Side-chain swaps in a minibinder for a Streptomyces SRPBCC family protein

The target is an SRPBCC family protein from Streptomyces: MPTLEEQIDITAPGDVVWDHLHQVEDYPRFVGGVREARREGTSGVHMDLETSGGMARGLDAATTDLRPNETMTWRTTETPHLSGSVSLLPIDSTHTRMQLRMDYDPGEAHNAFGGPKGFAQSSAIERTVREDLHQFKDLVEQAHPTT

The starting binder has 70 residues: SKFSFFDYIFLFMLYRALRRLKEARRRGRDRREIRRRARAAAEFLEGMMRRGDNEEARRLYEEFLRLAND

The two are predicted to dock like this:
């Protein structure tokens, strides 16, 4: 089962990074393909995904603060079935390492990565996630310059 | 622009759907339902391709259109 793992170091305290992870309305600013996002209930997130011609497709997820200020897990509640976790490790009082782990299940289509074309698509997914992580880092660091 | 992470996930799901529809057709399943689902998938791919150029999305689009027009 493919698992995507990426990490990034953010020049901000862990609690600041954690608070930004919970600002769901900001997700369109760094999650590529999300047009709008809002919290629903205590643990729900609704995202409107970009579609061509203005027709939106929604995606609902549930989040769990498995270890507050350290680990949050998330799972989509319907197709596509995606899940993952975000873990924060304080490096020091002003630097935080964020680790993202994502388990996506292409279902019975995971064999579609066969051959050179399958490999190229996997690399594109990894690049896209890294770009989103960098956008998140920039958002956090711009909102919280060092004191 | 560019395909997002979600565009690539949807592409995988559509590849799986195409395989299932082709198998259903091979088994002589309901052709009207196969055409309906193939047309819906082609319309979804049309929307994706307006956001970004992707060879695999174009190939899937053409395959779904063939099923929808059969």
């Amino acid at each position: 089962m493919p698992t995507l793992e990426e990490q990034i170091d953010i020049t901000a305290p862990g609690d600041v990074v954690w608070d930004h992870l919970h600002q769901v309305e900001d997700y369109p600013r760094f999650v590529g393909g999300v047009r709008e996002a809002r919290r629903e209930g205590t643990s729900g997130v609704h995202m409107d995904l970009e579609t061509s011609g203005g027709m939106a497709r929604g995606l609902d997820a549930a989040t769990t603060d498995l270890r507050p200020n350290e680990t949050m897990t998330w799972r989509t509640t319907e197709t596509p079935h995606l899940s993952g976790s975000v873990s924060l490790l304080p490096i020091d009082s002003t630097h935080t390492r964020m680790q993202l782990r994502m388990d996506y299940d292409p279902g019975e289509a995971h064999n579609a990565f066969g051959g050179p074309k399958g490999f190229a698509q996997s690399s594109a997914i990894e690049r896209t996630v890294r770009e989103d992580l960098h956008q998140f880092k920039d958002l956090v660091e711009q909102a919280h310059p060092t004191t | 622009s560019k395909f997002s992470f979600f565009d690539y996930i949807f592409l995988f799901m559509l590849y799986r759907a195409l395989r299932r529809l082709k198998e259903a057709r091979r088994r002589g399943r309901d052709r009207r339902e196969i055409r309906r689902r193939a047309r819906a998938a082609a319309e979804f791919l049309e929307g994706m391709m307006r956001r970004g150029d992707n060879e695999e999305a174009r190939r899937l689009y053409e395959e779904f259109l063939r099923l929808a027009n059969d």

All structures and binding changes here are computer predictions, not laboratory measurements.

1. What happens with Y8H, I9Q, F10L and F12I together? In the binder's first helix, Y8 touches target A124 and I125, I9 target P80 and L82, F10 target L49 and R57, and F12 target Y104 and F113. The candidate ranks lower than the starting design, which remains the incumbent, the best so far. No reliable placement emerges, probably because this greasy face becomes smaller and more polar.

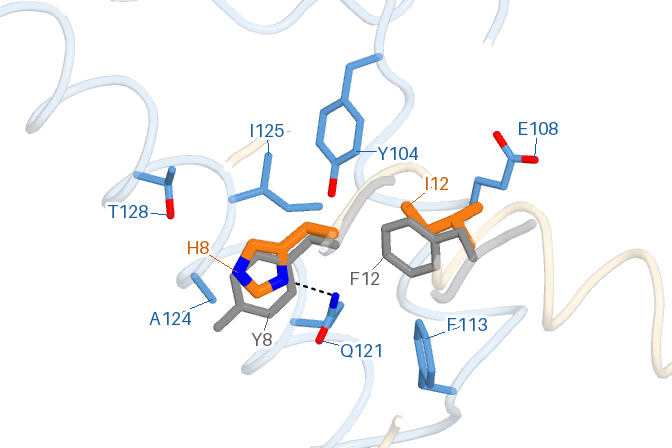
F12I and Y8H near target Y104, F113 and I125, with old side chains gray, new ones orange and target residues blue. Throughout, dashed lines are the polar contacts of just the one model drawn; some don't hold up in repeat predictions, and the text doesn't count them.

2. How do F6D and R19V fare? F6 rests on target L49 and L59, while R19 hydrogen-bonds to the backbone of target E108. Predicted affinity falls, and the binder's position becomes uncertain. Burying a charge among leucines is a likely cost, though valine also cannot make arginine's hydrogen bond.

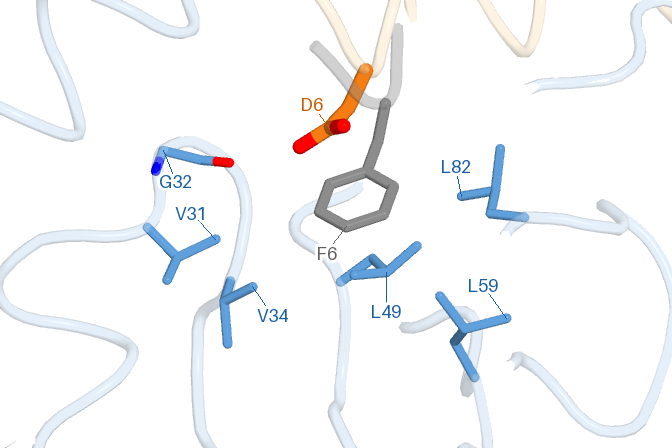
F6D laid onto the incumbent's pose, near target V34, L49 and L59.

3. What about F12E with R16N? F12 lies against target Y104, F113, Q121 and I125; R16 touches target A109 and forms a salt bridge with target E108. The modelled interaction gets stronger, making this the incumbent. E12 meets target A112 and F113, and N16 keeps A109. Binder R59 also no longer sits near the like-charged target K117, which may help, but neither swap can be credited alone.

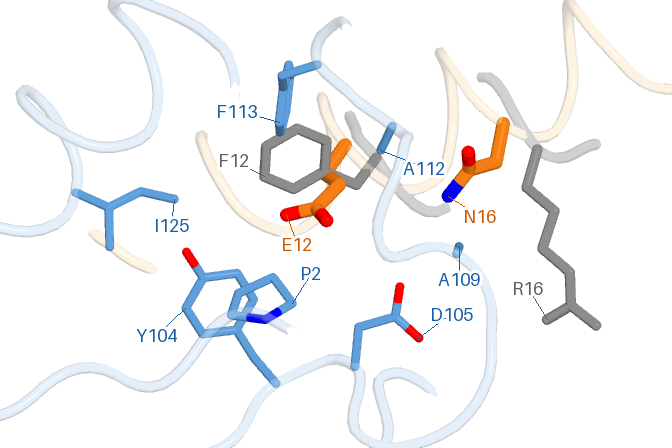
F12E and R16N near target Y104, A109, A112 and F113.

4. What does N16P do in the first helix, where asparagine touches target A109? The candidate ranks higher and is carried forward. Proline keeps that contact, and binder D7 gains hydrogen bonds to target S52, including its backbone. Proline often bends a helix, so it may seat this one differently.

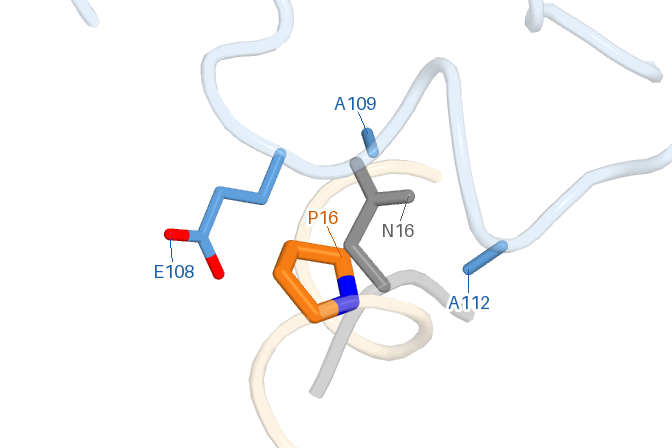
N16P beside target E108, A109 and A112.

5. In the second helix, R51 touches and hydrogen-bonds to target S52. What follows from R51N? Predicted binding is about the same, so the incumbent stays. Asparagine bonds to the backbone of S52, and binder Y15 gains target A120. One polar contact apparently substitutes for another.

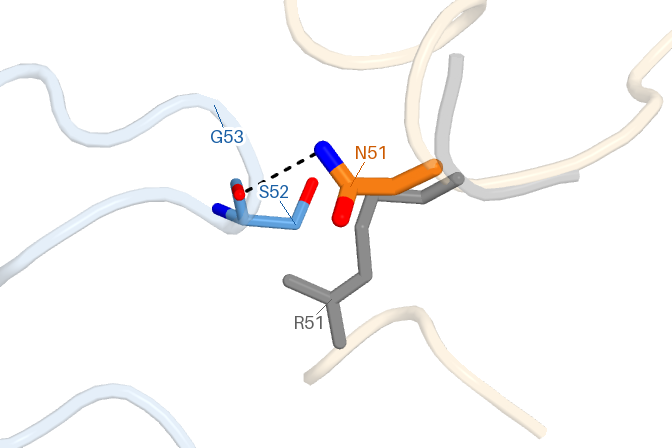
R51N beside target S52 and G53.

6. What comes of F3V and E12D? F3, in the opening loop, touches target S52. E12 now lies against target F119 and hydrogen-bonds to the backbone of target A120 and Q121. Predicted affinity falls. V3 only grazes the target, and D12 bonds to target Y104 and H110 instead. The shorter acid may not reach the loop backbone, although valine could share the blame.

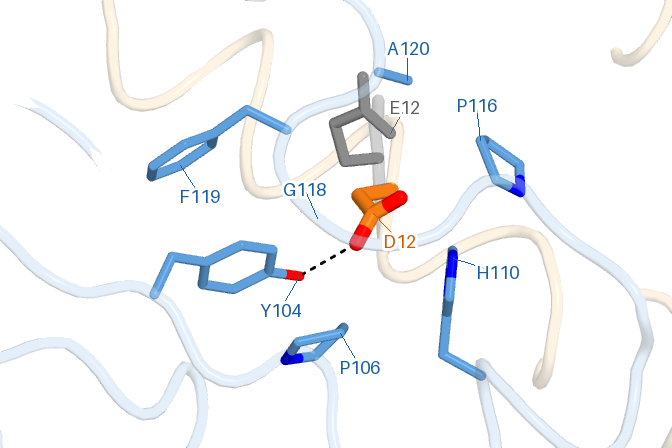
E12D among target Y104, H110, F119 and A120.

7. How does the combination F3D, F10A, E12R and E56L compare? F3 touches target S52, F10 target L49, T51, R57 and P80, and E12 the target's F119–Q121 loop; E56, in the third helix, meets target A120. It ranks far lower. D3 and R12 form salt bridges with target R127 and D105, respectively, and L56 reaches target F113 and Q121, but A10 has no lasting contact. The new charge pairs seemingly cannot repay the lost ring and backbone bonds.

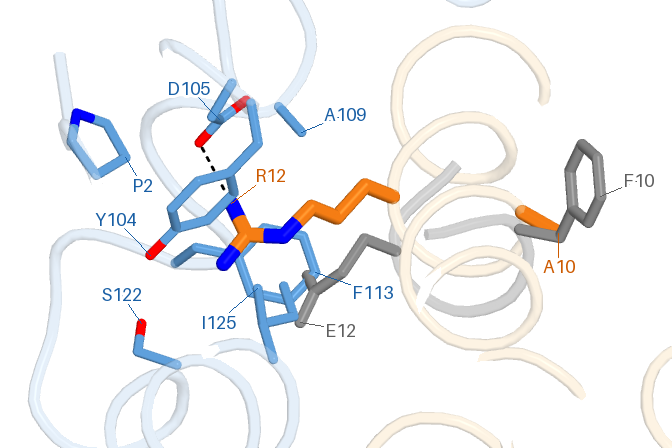
E12R and F10A, with target Y104, D105 and F113.

8. D7 and R51 hydrogen-bond to target S52, and E12 to the backbone of target A120 and Q121. What do D7N, E12Q and R51H do? The modelled interaction gets much weaker, with no dependable binding position. Amides accept hydrogen bonds less strongly than carboxylates, which may matter at 7 and 12, though histidine's part is unknown.

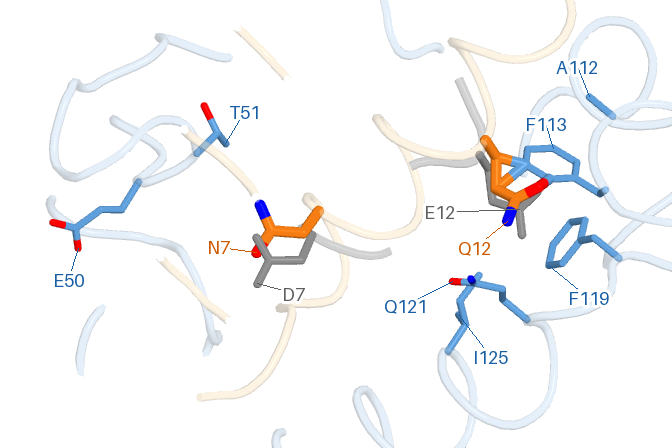
E12Q and D7N, with target T51, F119 and Q121.

9. What is the effect of S4R, F5Q, Y8G and F44Y? S4 touches target G32, and F44 target G53. F5 nestles among target L82, M102, I125 and V129, while Y8 covers target A124, I125 and T128. Predicted binding is much weaker, and the complex has no trustworthy arrangement. Removing the rings at 5 and 8 plausibly leaves a hydrophobic patch unfilled.

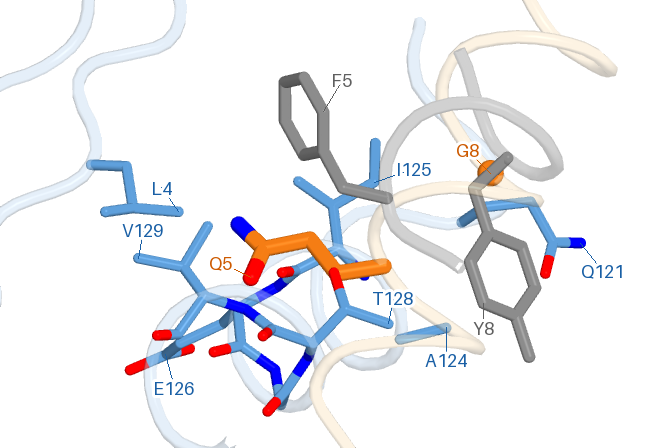
F5Q and Y8G laid onto the incumbent's pose, near target A124, I125, T128 and V129.

10. Where do F3W, Y15F, K22R and E56D lead? F3 contacts target S52, Y15 target F113 and E56 target A120; K22 has no regular partner. Predicted affinity rises, and this becomes the incumbent. F15 spreads over target A109, F113 and A120, R22 hydrogen-bonds to the backbone of target A112, and D56 bonds to target Q121. W3 makes only faint contact. Better nonpolar packing and added hydrogen bonds may both contribute.

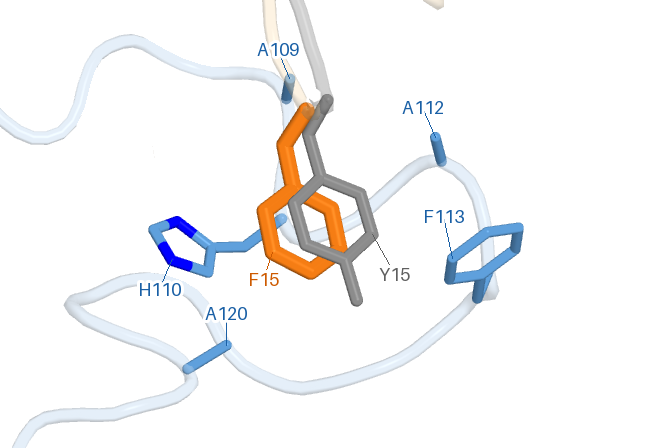
Y15F near target A109, F113 and A120.

11. What about F44T, M48H and E63L? In the second helix, F44 touches target G53 and M48 target S52 and G53; in the third, E63 touches target F113. The candidate ranks much lower. H48 bonds to the backbone of G53, but T44 merely brushes target G53 and M55, L63 has no steady partner, and binder R59 leaves F113. These helices probably supply useful support.

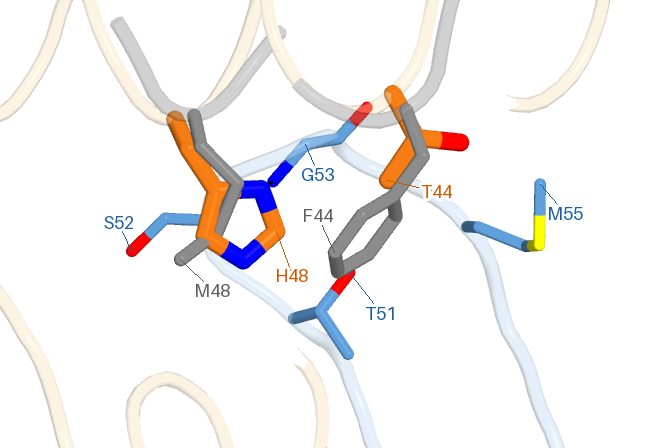
M48H and F44T beside target T51, S52, G53 and M55.

12. How do S4T, R32E and D53E fare? S4 touches target G32, while binder R32 and D53 make no lasting contact. Predicted binding is stronger, and all three swaps are kept. T4 spans target G32 and G33, binder F44 moves from target G53 to T51, and both glutamates remain without partners. Threonine's extra methyl may fit the glycine loop, but the more negative overall charge could also matter.

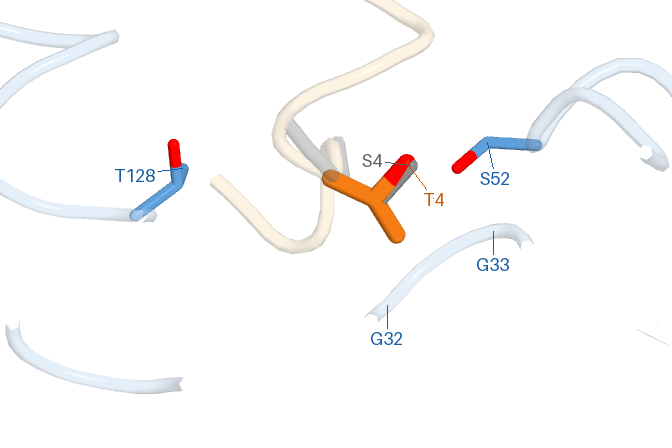
S4T beside target G32 and G33.

13. What follows from F5Q, F6Y, D7E and R22E? F5 sits against target L82, M102, I125 and V129, and F6 against target V34, L49 and L59. D7 bonds to target S52, and R22 to the backbone of target A112. Predicted affinity falls sharply, leaving the binder's placement unresolved. Polar groups probably suit the greasy sites at 5 and 6 poorly, and both hydrogen bonds may suffer too.

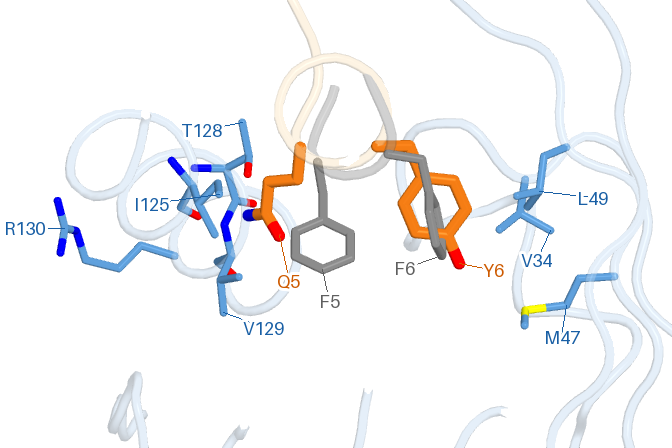
F5Q and F6Y laid onto the incumbent's pose, near target V34, L49, I125 and V129.

14. What does E12D do alone, given that E12 hydrogen-bonds to the backbone of target A120 and Q121? The modelled interaction gets weaker. D12 still touches Q121 but bonds to target Y104 instead. Since the charge is unchanged, glutamate's extra reach appears to matter.

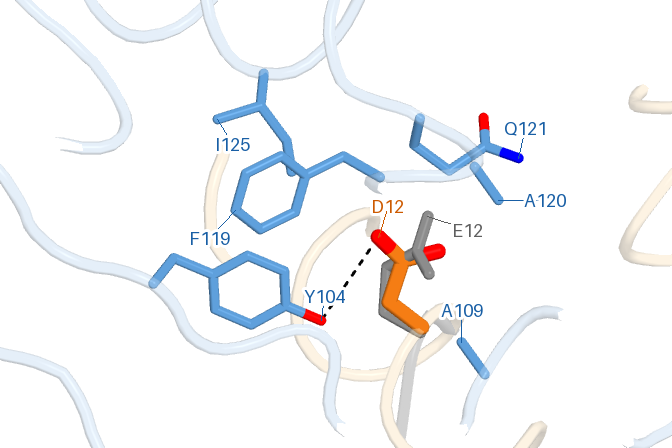
E12D among target Y104, F119, A120 and Q121.

15. F15 lies on target F113 and A120, P16 grazes target A109, and R19 touches target E108. How do F15M, P16A and R19E compare? The candidate ranks lower. M15 keeps the same partners, A16 touches A109, and E19 shifts to target A112. Binder F44 loses target T51 and M55. Repulsion from E108 or a changed helix shape could be responsible.

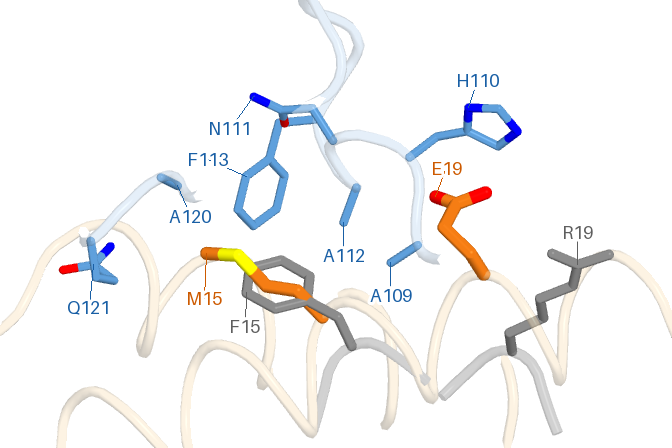
F15M and R19E near target A112, F113 and A120.

16. What happens with G47D, at a second-helix position that only skims target G53? Predicted affinity is essentially unchanged, and the swap is not kept. Aspartate makes fuller contact with G53, apparently to little benefit.

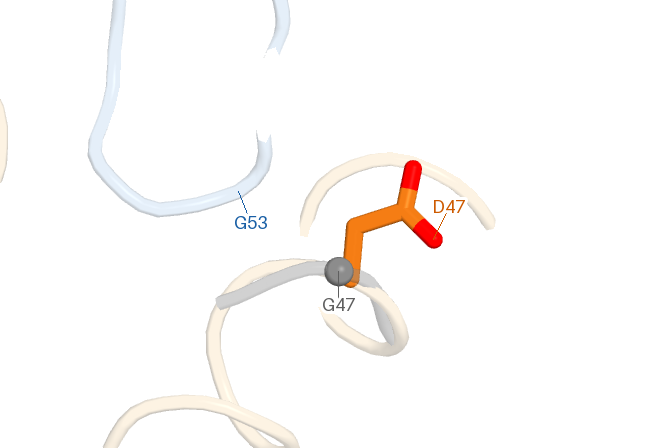
G47D beside target G53.

17. What does P16A do alone, when proline has only slight contact with target A109? Predicted binding is much weaker. A16 has no steady partner, binder D7 loses its bond to the backbone of target S52, and E12 loses its bond to that of target A120. Proline probably acts through helix shape, positioning both acids. The contacts do not explain why this drop exceeds that of candidate 15.

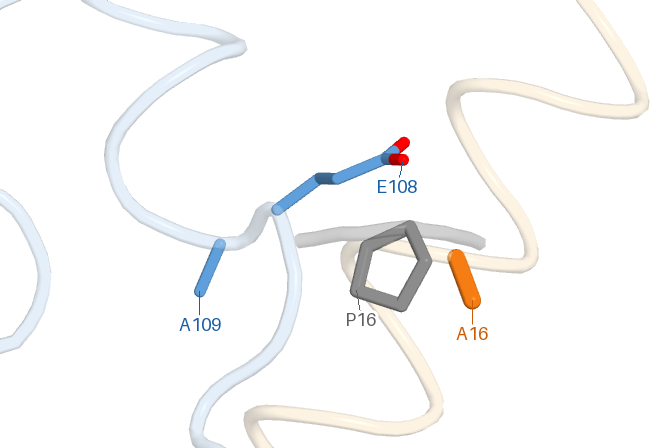
P16A beside target E108 and A109.

Candidate 12 is the best overall, ranking far higher than the start with a confidently predicted interface. It carries F3W, S4T, F12E, Y15F, R16P, K22R, R32E, D53E and E56D: SKWTFFDYIFLEMLFPALRRLREARRRGRDREEIRRRARAAAEFLEGMMRRGENEDARRLYEEFLRLAND

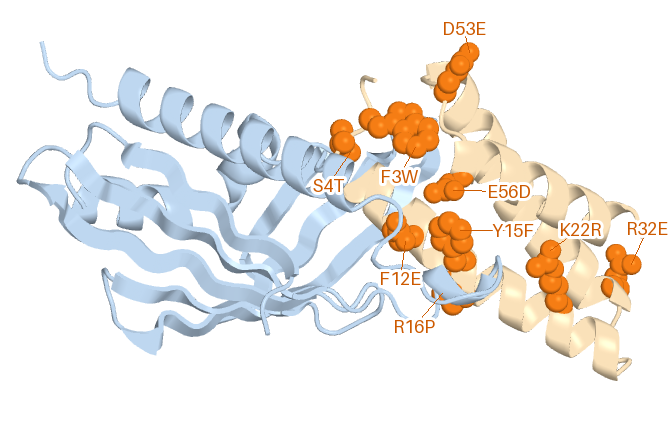
The whole final complex, with the target pale blue, the binder pale orange and side chains that differ from the start as orange spheres.

The predictions favor a first helix with a large hydrophobic face: F5 against target L82, M102, I125 and V129, F6 against target V34, L49 and L59, and Y8, I9 and F10 covering the neighbouring surface. They also favor aspartate at 7 for target S52, glutamate at 12 for the backbone of target A120 and Q121, and proline at 16, apparently to align them. Support seems to come from T4, F15, R22 and D56, with bulky nonpolar F44 and M48 near target T51–M55.

Single swaps argue against shortening E12 or replacing P16 with alanine or asparagine, while positions 47 and 51 tolerate D and N, respectively. Combined swaps, which are less conclusive, argue against small or polar side chains on the hydrophobic face and against neutralizing the acids at 7 and 12.